# Side-chain swaps in a minibinder against molybdopterin synthase

The target is the catalytic subunit of a bacterial molybdopterin synthase, an enzyme of molybdenum cofactor biosynthesis. The site is a largely helical surface with an adjoining loop, and it mixes charged, polar and nonpolar side chains.

Target sequence: MTDLNALVAKIKKETDPDKVGMIVCHNGVVRGTTRAGEKAEFLEIDADWNAWREIIAEMRQAPGISAVEAHLFTGRRQVGDDVMLVAVAGDIRENVFPVFETTVNRLKKEAVRKKEGLSPVR

Starting binder, 94 residues: DVVLLKLHRAKLKDKKTGNMLTFPVRLFQDKKTGDPTIRALLFEGANLKKKLKVKPSSLKEGIAIFKRFVEASKDVDALFKVWDEVEAAEKARQ

The predicted pose of the binder on its target:
């Protein structure tokens, strides 16, 4: 089972503890309403895997970063299900927070494809 | 599939801004076709400011471009000059 605990455990196992002062995590889930306030029942999730891998490889090169780990749950996802997990490890907040934010934003914008299944009756 | 053949990573101080620049450059080769690719990144602090993808016509050309970046990475002005030259050449090739 892939969850944030698994990503964090992998990071701690594989990185140099002398270089890691923090790990920041994102746990994206399916929300029951859209940004427009519509009731959503599910998301259909797919990815451009080349873009996904390229973004992660690029963000790993940022200064002060020891790890960038991410997982995407593809296919049909129900309300409350996980969609995307991201964990970024590095030395200090000034290096880690911008990389974390940029990584999440780039993955969502450039690699993840979503289709919402809306309830037509409210 | 690609293989990482060469990696160079420089840290430079931009005297104009006082900010640290981080310049990783990587040379890859496609395992199936043998085609080389260079990927260069420039971070100002934690912000990714520039990136460049180069598809040299041969591995020999790829190694030569990589070496130009390595030598230029000793100085900010030299780095930006080589970056602009390589970028222009790649744009013309396309």
């Amino acid at each position: 089972m892939t969850d944030l605990n698994a990503l964090v455990a992998k990071i701690k196992k594989e990185t140099d503890p002398d270089k890691v002062g923090m790990i920041v995590c994102h746990n994206g889930v399916v929300r029951g309403t859209t940004r427009a306030g519509e009731k959503a029942e599910f998301l259909e999730i797919d990815a451009d895997w080349n873009a996904w891998r390229e973004i992660i490889a690029e963000m790993r090169q940022a200064p002060g970063i020891s790890a960038v780990e991410a997982h995407l749950f593809t296919g049909r996802r129900q309300v409350g299900d996980d969609v995307m997990l991201v964990a970024v490890a590095g030395d200090i907040r000034e290096n880690v927070f911008p990389v974390f934010e940029t990584t999440v934003n780039r993955l969502k914008k450039e690699a993840v494809r979503k289709k919402e299944g809306l309830s037509p009756v409210r | 599939d690609v293989v990482l053949l060469k990696l160079h990573r420089a840290k430079l101080k931009d005297k104009k801004t006082g900010n640290m620049l981080t310049f990783p450059v990587r040379l890859f080769q496609d395992k199936k076709t043998g085609d080389p690719t260079i990927r260069a990144l420039l971070f100002e602090g934690a912000n990714l400011k520039k990136k460049l993808k180069v598809k040299p016509s041969s591995l020999k050309e790829g190694i030569a471009i990589f070496k130009r970046f390595v030598e230029a990475s000793k100085d900010v002005d030299a780095l930006f000059k080589v970056w602009d030259e390589v970028e222009a050449a790649e744009k013309a090739r396309q």

All structures and binding outcomes here are computed predictions, not measurements. Each candidate is built from and compared with the reference, the best design up to that point. Swaps always refer to binder residues.

## The sheet facing target Q61 to P63

The first candidate carries R9I in strand 1, where the arginine hydrogen-bonds to the backbone of target Q61. Relative to the reference, its predicted binding is severely impaired. The model finds no dependable placement for it, plausibly because isoleucine is short and has no side-chain donor to replace that bond.

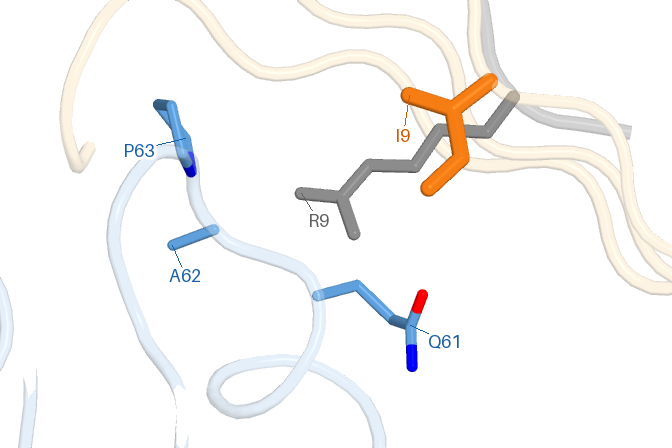
R9I beside target Q61, A62 and P63, with the old side chain in gray, the new one in orange and target residues in blue. Each close-up shows one of several predicted models, with close polar atoms joined by dashes; the text goes by what most predictions agree on, which may be fewer bonds.

The next candidate pairs F43M with A46I. Binder F43, in strand 3, rests against target Q61, A62 and P63, while loop residue A46 meets target N95 and P98. The model suggests that the pair leaves affinity far lower than before, and the binding mode becomes uncertain. Losing the flat ring or crowding the alanine's space could each be responsible.

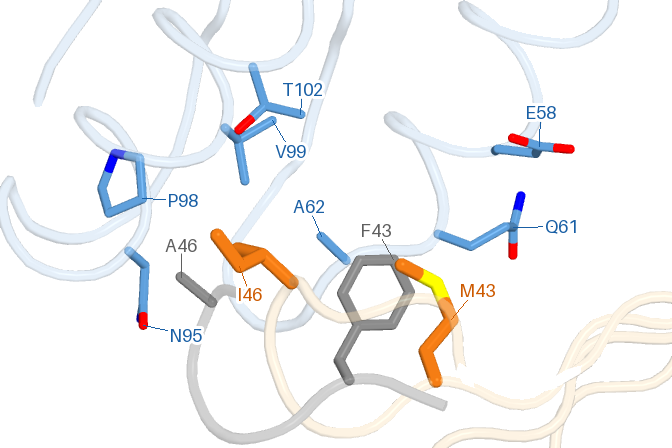
F43M and A46I, with target residues including Q61, A62, N95 and P98.

P24Y and R26F together replace two strand 2 residues that lie against target Q61. With these swaps, the binder likely ranks far below the reference. No reliable complex emerges. Two aromatic rings may be too bulky here, though their effects cannot be separated.

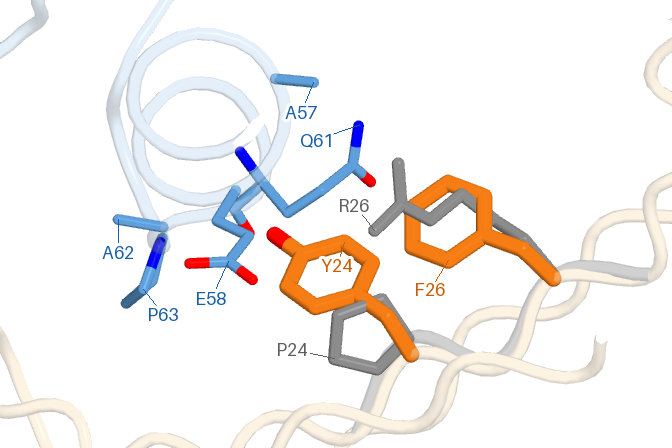
P24Y and R26F laid onto the earlier design's pose, near target A57, E58 and Q61.

R9N with F43Y alters both the hydrogen bond to the target's Q61 backbone and the ring against target Q61 to P63. Carrying both, the binder is predicted to be greatly weakened, and its position is unresolved. Asparagine may be too short to reach the backbone, and tyrosine adds a hydroxyl that needs room and a partner.

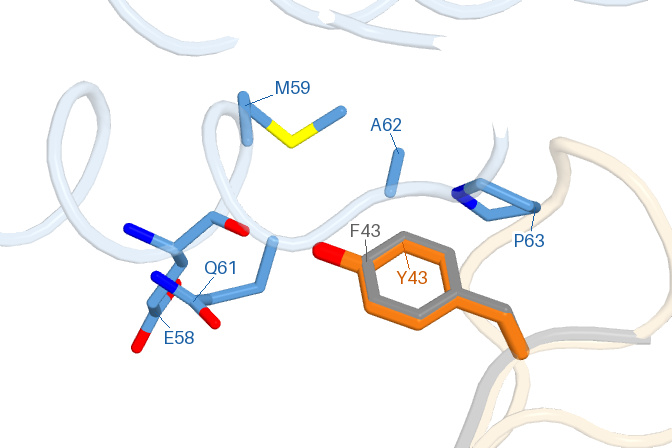
F43Y laid onto the earlier design's pose, near target M59, Q61, A62 and P63.

F43V changes only the ring that covers target Q61, A62 and P63. Modelled affinity falls far below that of the reference, with no trustworthy docking. Valine keeps the hydrophobic character but probably cannot span the same surface. The starting design remains the reference.

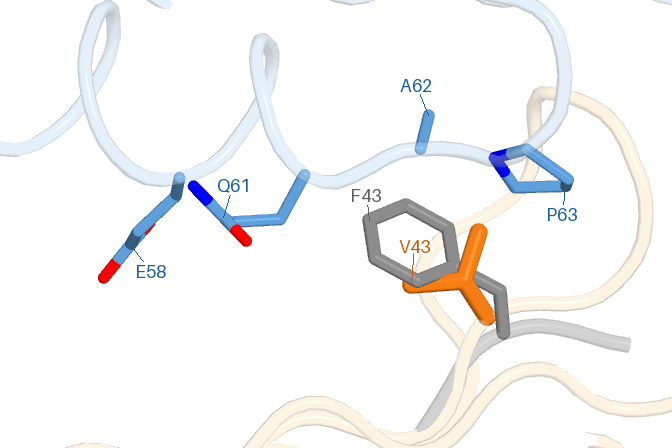
F43V laid onto the earlier design's pose, near target E58, Q61, A62 and P63.

## The binder's loop and first strand

G45M places a side chain on a loop glycine that only grazes target P63. With this swap, the binder likely ranks above the reference. The methionine also makes only marginal contact with P63, so contacts do not explain the gain, although replacing glycine may stiffen the loop. G45M is carried forward.

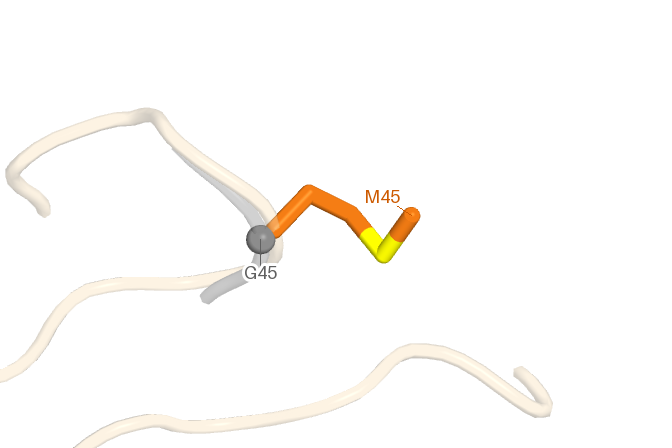
G45M, with no target residue close enough to be drawn.

V2T changes a strand 1 valine that has no persistent contact with the target. Carrying it, the binder is essentially unchanged in predicted binding. The similarly shaped threonine also stays clear of the target, which fits a neutral result. The reference keeps its valine.

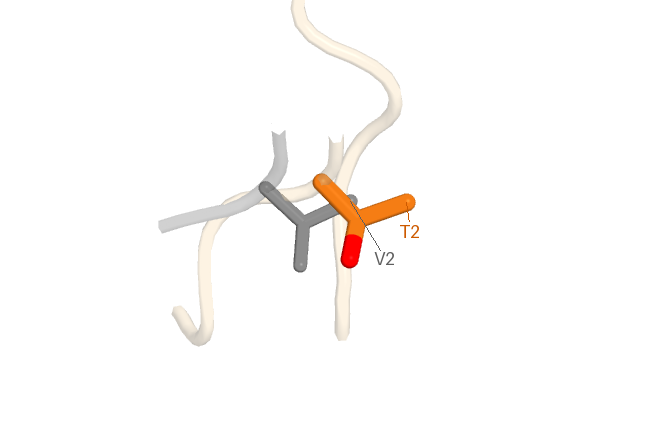
V2T, with no target residue near enough to show.

## The central strands over target A57 to P63

One candidate combines R26L and L41S. In the reference, binder R26 only brushes target A57 and Q61, whereas L41 in strand 3 sits against target E58 and Q61. The model suggests much lower affinity and cannot settle on a complex. Serine would remove a nonpolar cover from those side chains, but this pair does not isolate the cause.

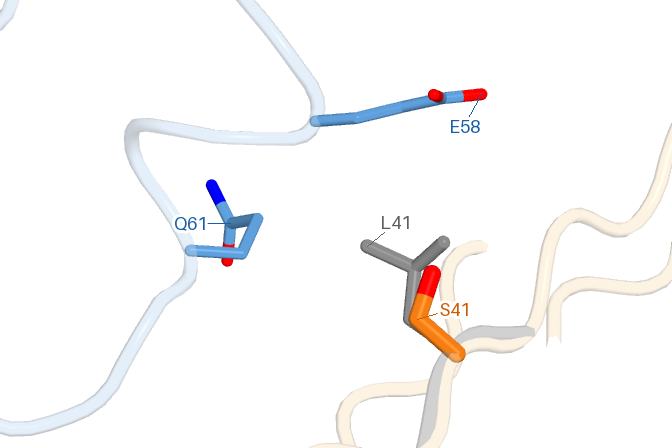
L41S laid onto the earlier design's pose, beside target E58 and Q61.

T22R and R26T come next, both in strand 2. Binder T22 leans on target P63, and R26 lightly contacts target A57 and Q61. With the two swaps, the binder likely ranks far below the reference, and its placement is unreliable. A long, charged arginine may fit poorly beside the proline, though R26T could also contribute.

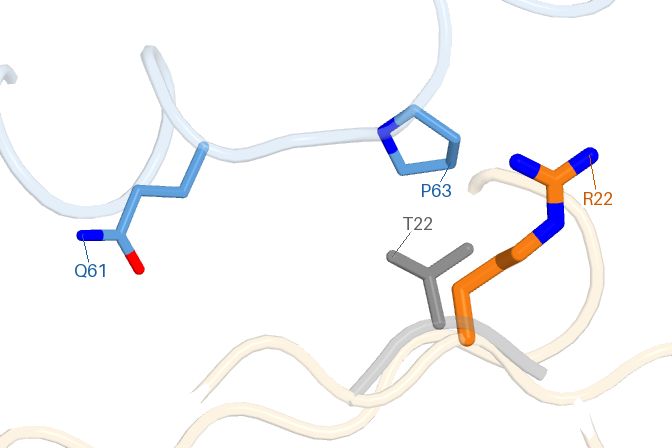
T22R near target Q61 and P63.

F43Y now appears alone, at the ring lying on target Q61, A62 and P63. Predicted binding is sharply impaired, and no convincing arrangement is found. The added hydroxyl is enough to do this, perhaps because it clashes or is buried without a partner. The earlier loss with R9N and F43Y therefore says little about asparagine.

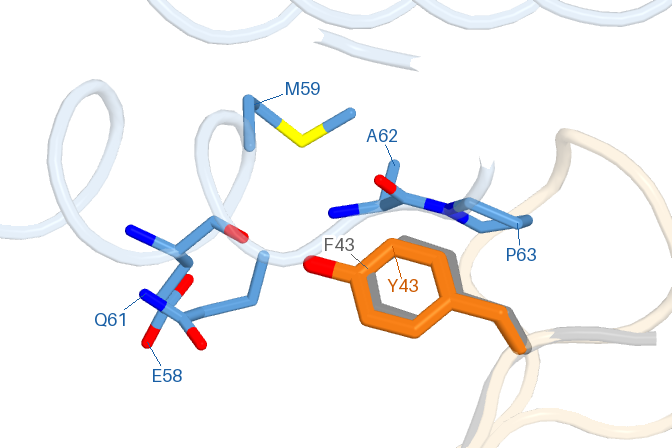
F43Y laid onto the earlier design's pose, with target E58, M59, Q61, A62 and P63.

The following candidate joins V2T with A40L in strand 3. Neither original residue touches the target consistently. The model suggests that the pair leaves affinity higher than before. The new side chains make no lasting target contact either, but binder R26 settles against target Q61 and T22 loses its firm contact with target P63. Because V2T alone is neutral, A40L is implicated, by itself or jointly with the threonine, possibly through an adjustment of the sheet. Both swaps enter the reference.

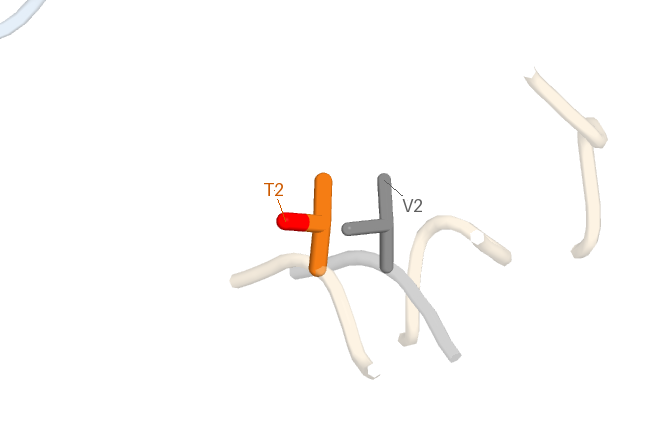
V2T, shown without target residues because none lies close enough.

L41H replaces the leucine that presses on target E58 and Q61. With histidine there, the binder likely ranks far below the reference, and the model cannot place it with confidence. Like serine, histidine is more polar than leucine and differently shaped, which suggests that this position needs a fitted aliphatic side chain.

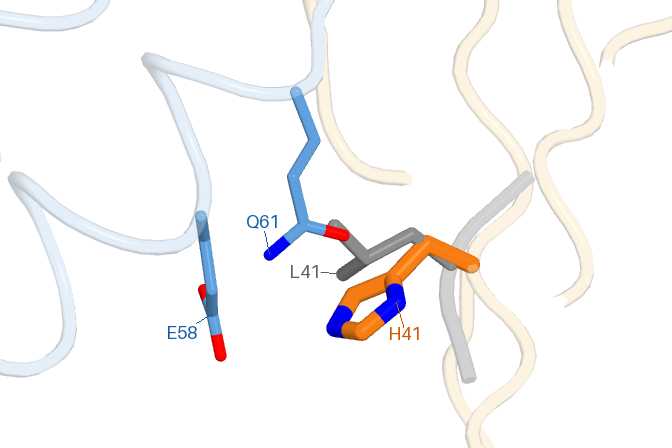
L41H beside target E58 and Q61.

T22N alters a threonine that now only skims target Q61 and P63. Carrying it, the binder is impaired in predicted binding. The asparagine rests on P63 and binder R9 gains a hydrogen bond to target Q61, so the contacts do not account for the decline. Threonine's branched side chain may support the strand better than asparagine or arginine does.

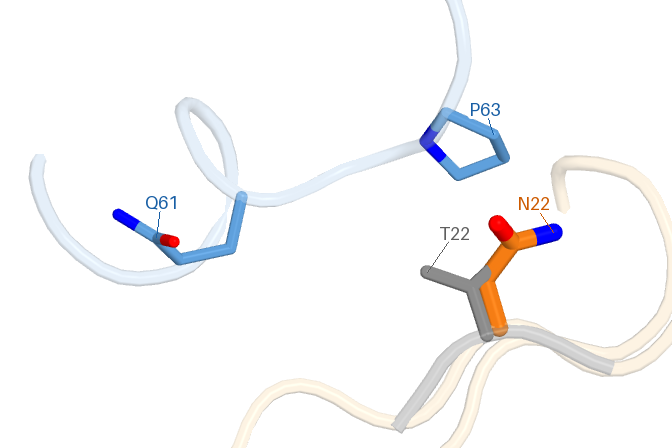
T22N near target Q61 and P63.

F43L puts leucine in place of the ring over target Q61, A62 and P63. Computed affinity ends up far lower than before, without a well-defined complex. Taken with the methionine, valine and tyrosine variants, this suggests that the patch needs a broad, flat and wholly nonpolar side chain.

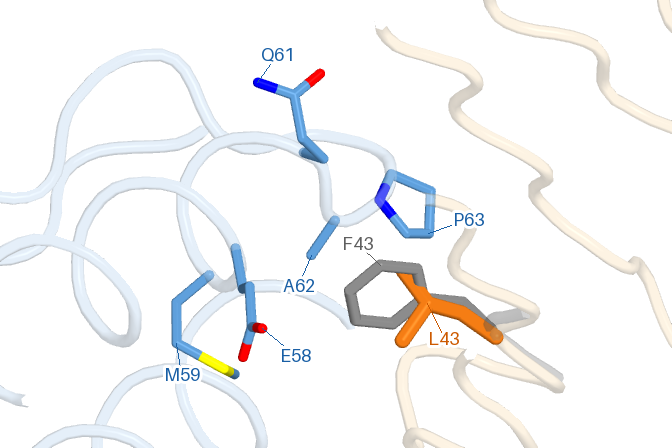
F43L laid onto the earlier design's pose, near target M59, Q61, A62 and P63.

R26L alone replaces the arginine lying against target Q61. With this swap, the binder likely ranks above the reference. The leucine contacts target A57 and E58. Binder T2 now meets target N50 and E54 and forms a backbone hydrogen bond to N50, while R39 loses its contact and salt bridge with target E54, and L41 leaves target Q61.

Leucine probably suits the alanine methyl and the glutamate's hydrocarbon stem, letting the sheet reseat along the helix. The result also points to L41S as the liability in the earlier pair, although the background differs. R26L is carried forward.

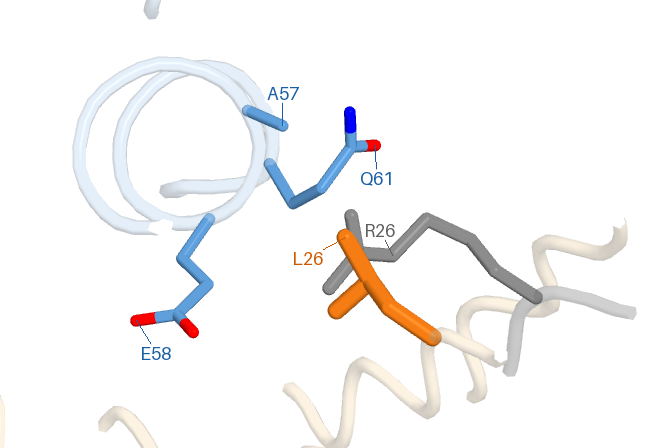
R26L with target A57, E58 and Q61.

P24V exchanges the strand 2 proline that abuts target Q61. Carrying it, the binder is about equal to the reference in predicted binding. Valine keeps the Q61 contact, so a compact nonpolar residue seems sufficient. The reference retains proline.

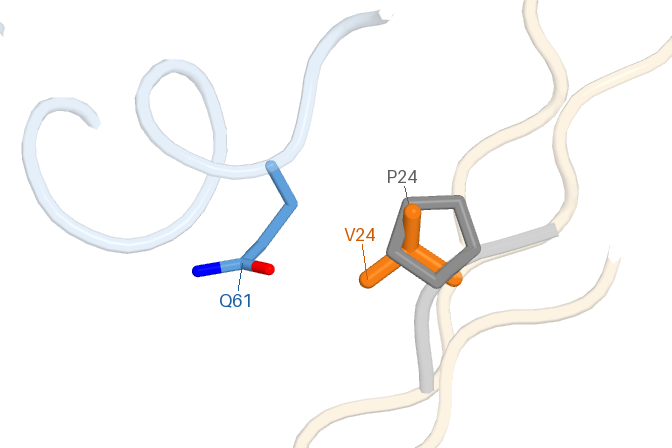
P24V beside target Q61.

## The complete interface

The best design carries V2T, R26L, A40L and G45M. It is predicted to bind far better than the starting design, and its modelled interface is confident.

Final sequence: DTVLLKLHRAKLKDKKTGNMLTFPVLLFQDKKTGDPTIRLLLFEMANLKKKLKVKPSSLKEGIAIFKRFVEASKDVDALFKVWDEVEAAEKARQ

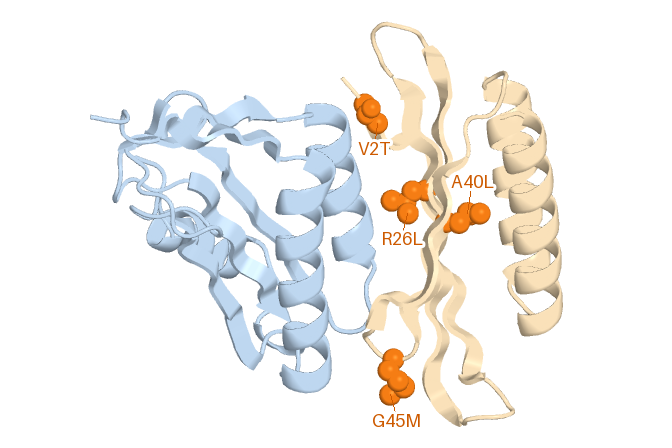
The whole final complex, with the target in pale blue, the binder in pale orange and side chains that differ from the start as orange spheres.

## What the target wants from a binder

The predictions favor a sheet that lays fitted nonpolar side chains across target A57 to P63. Binder position 43 needs phenylalanine, which ends up against target M59, A62 and P63. Leucine suits position 41, over target E58, and position 26, over target A57 and E58. Arginine at position 9 supplies a hydrogen bond to the target's Q61 backbone, and position 24 accepts proline or valine against the same residue. Away from direct contact, the predictions favor methionine at 45 and leucine at 40, the latter tested only alongside T2.

The surrounding contacts are less well tested. Binder T2 hydrogen-bonds to target N50, and binder D1, R39 and K51 form salt bridges with target R53, E58 and E110, respectively, although R39 and K51 also lie near the like charge of target R106. Binder F28 covers target E54 and A57, A46 meets target N95 and P98, and L48 rests on target T102.

The predictions argue against aliphatic residues or tyrosine at 43, polar residues at 41, isoleucine at 9 and asparagine at 22. Aromatic rings at both 24 and 26 are also disfavored, though that evidence comes only from the paired swap.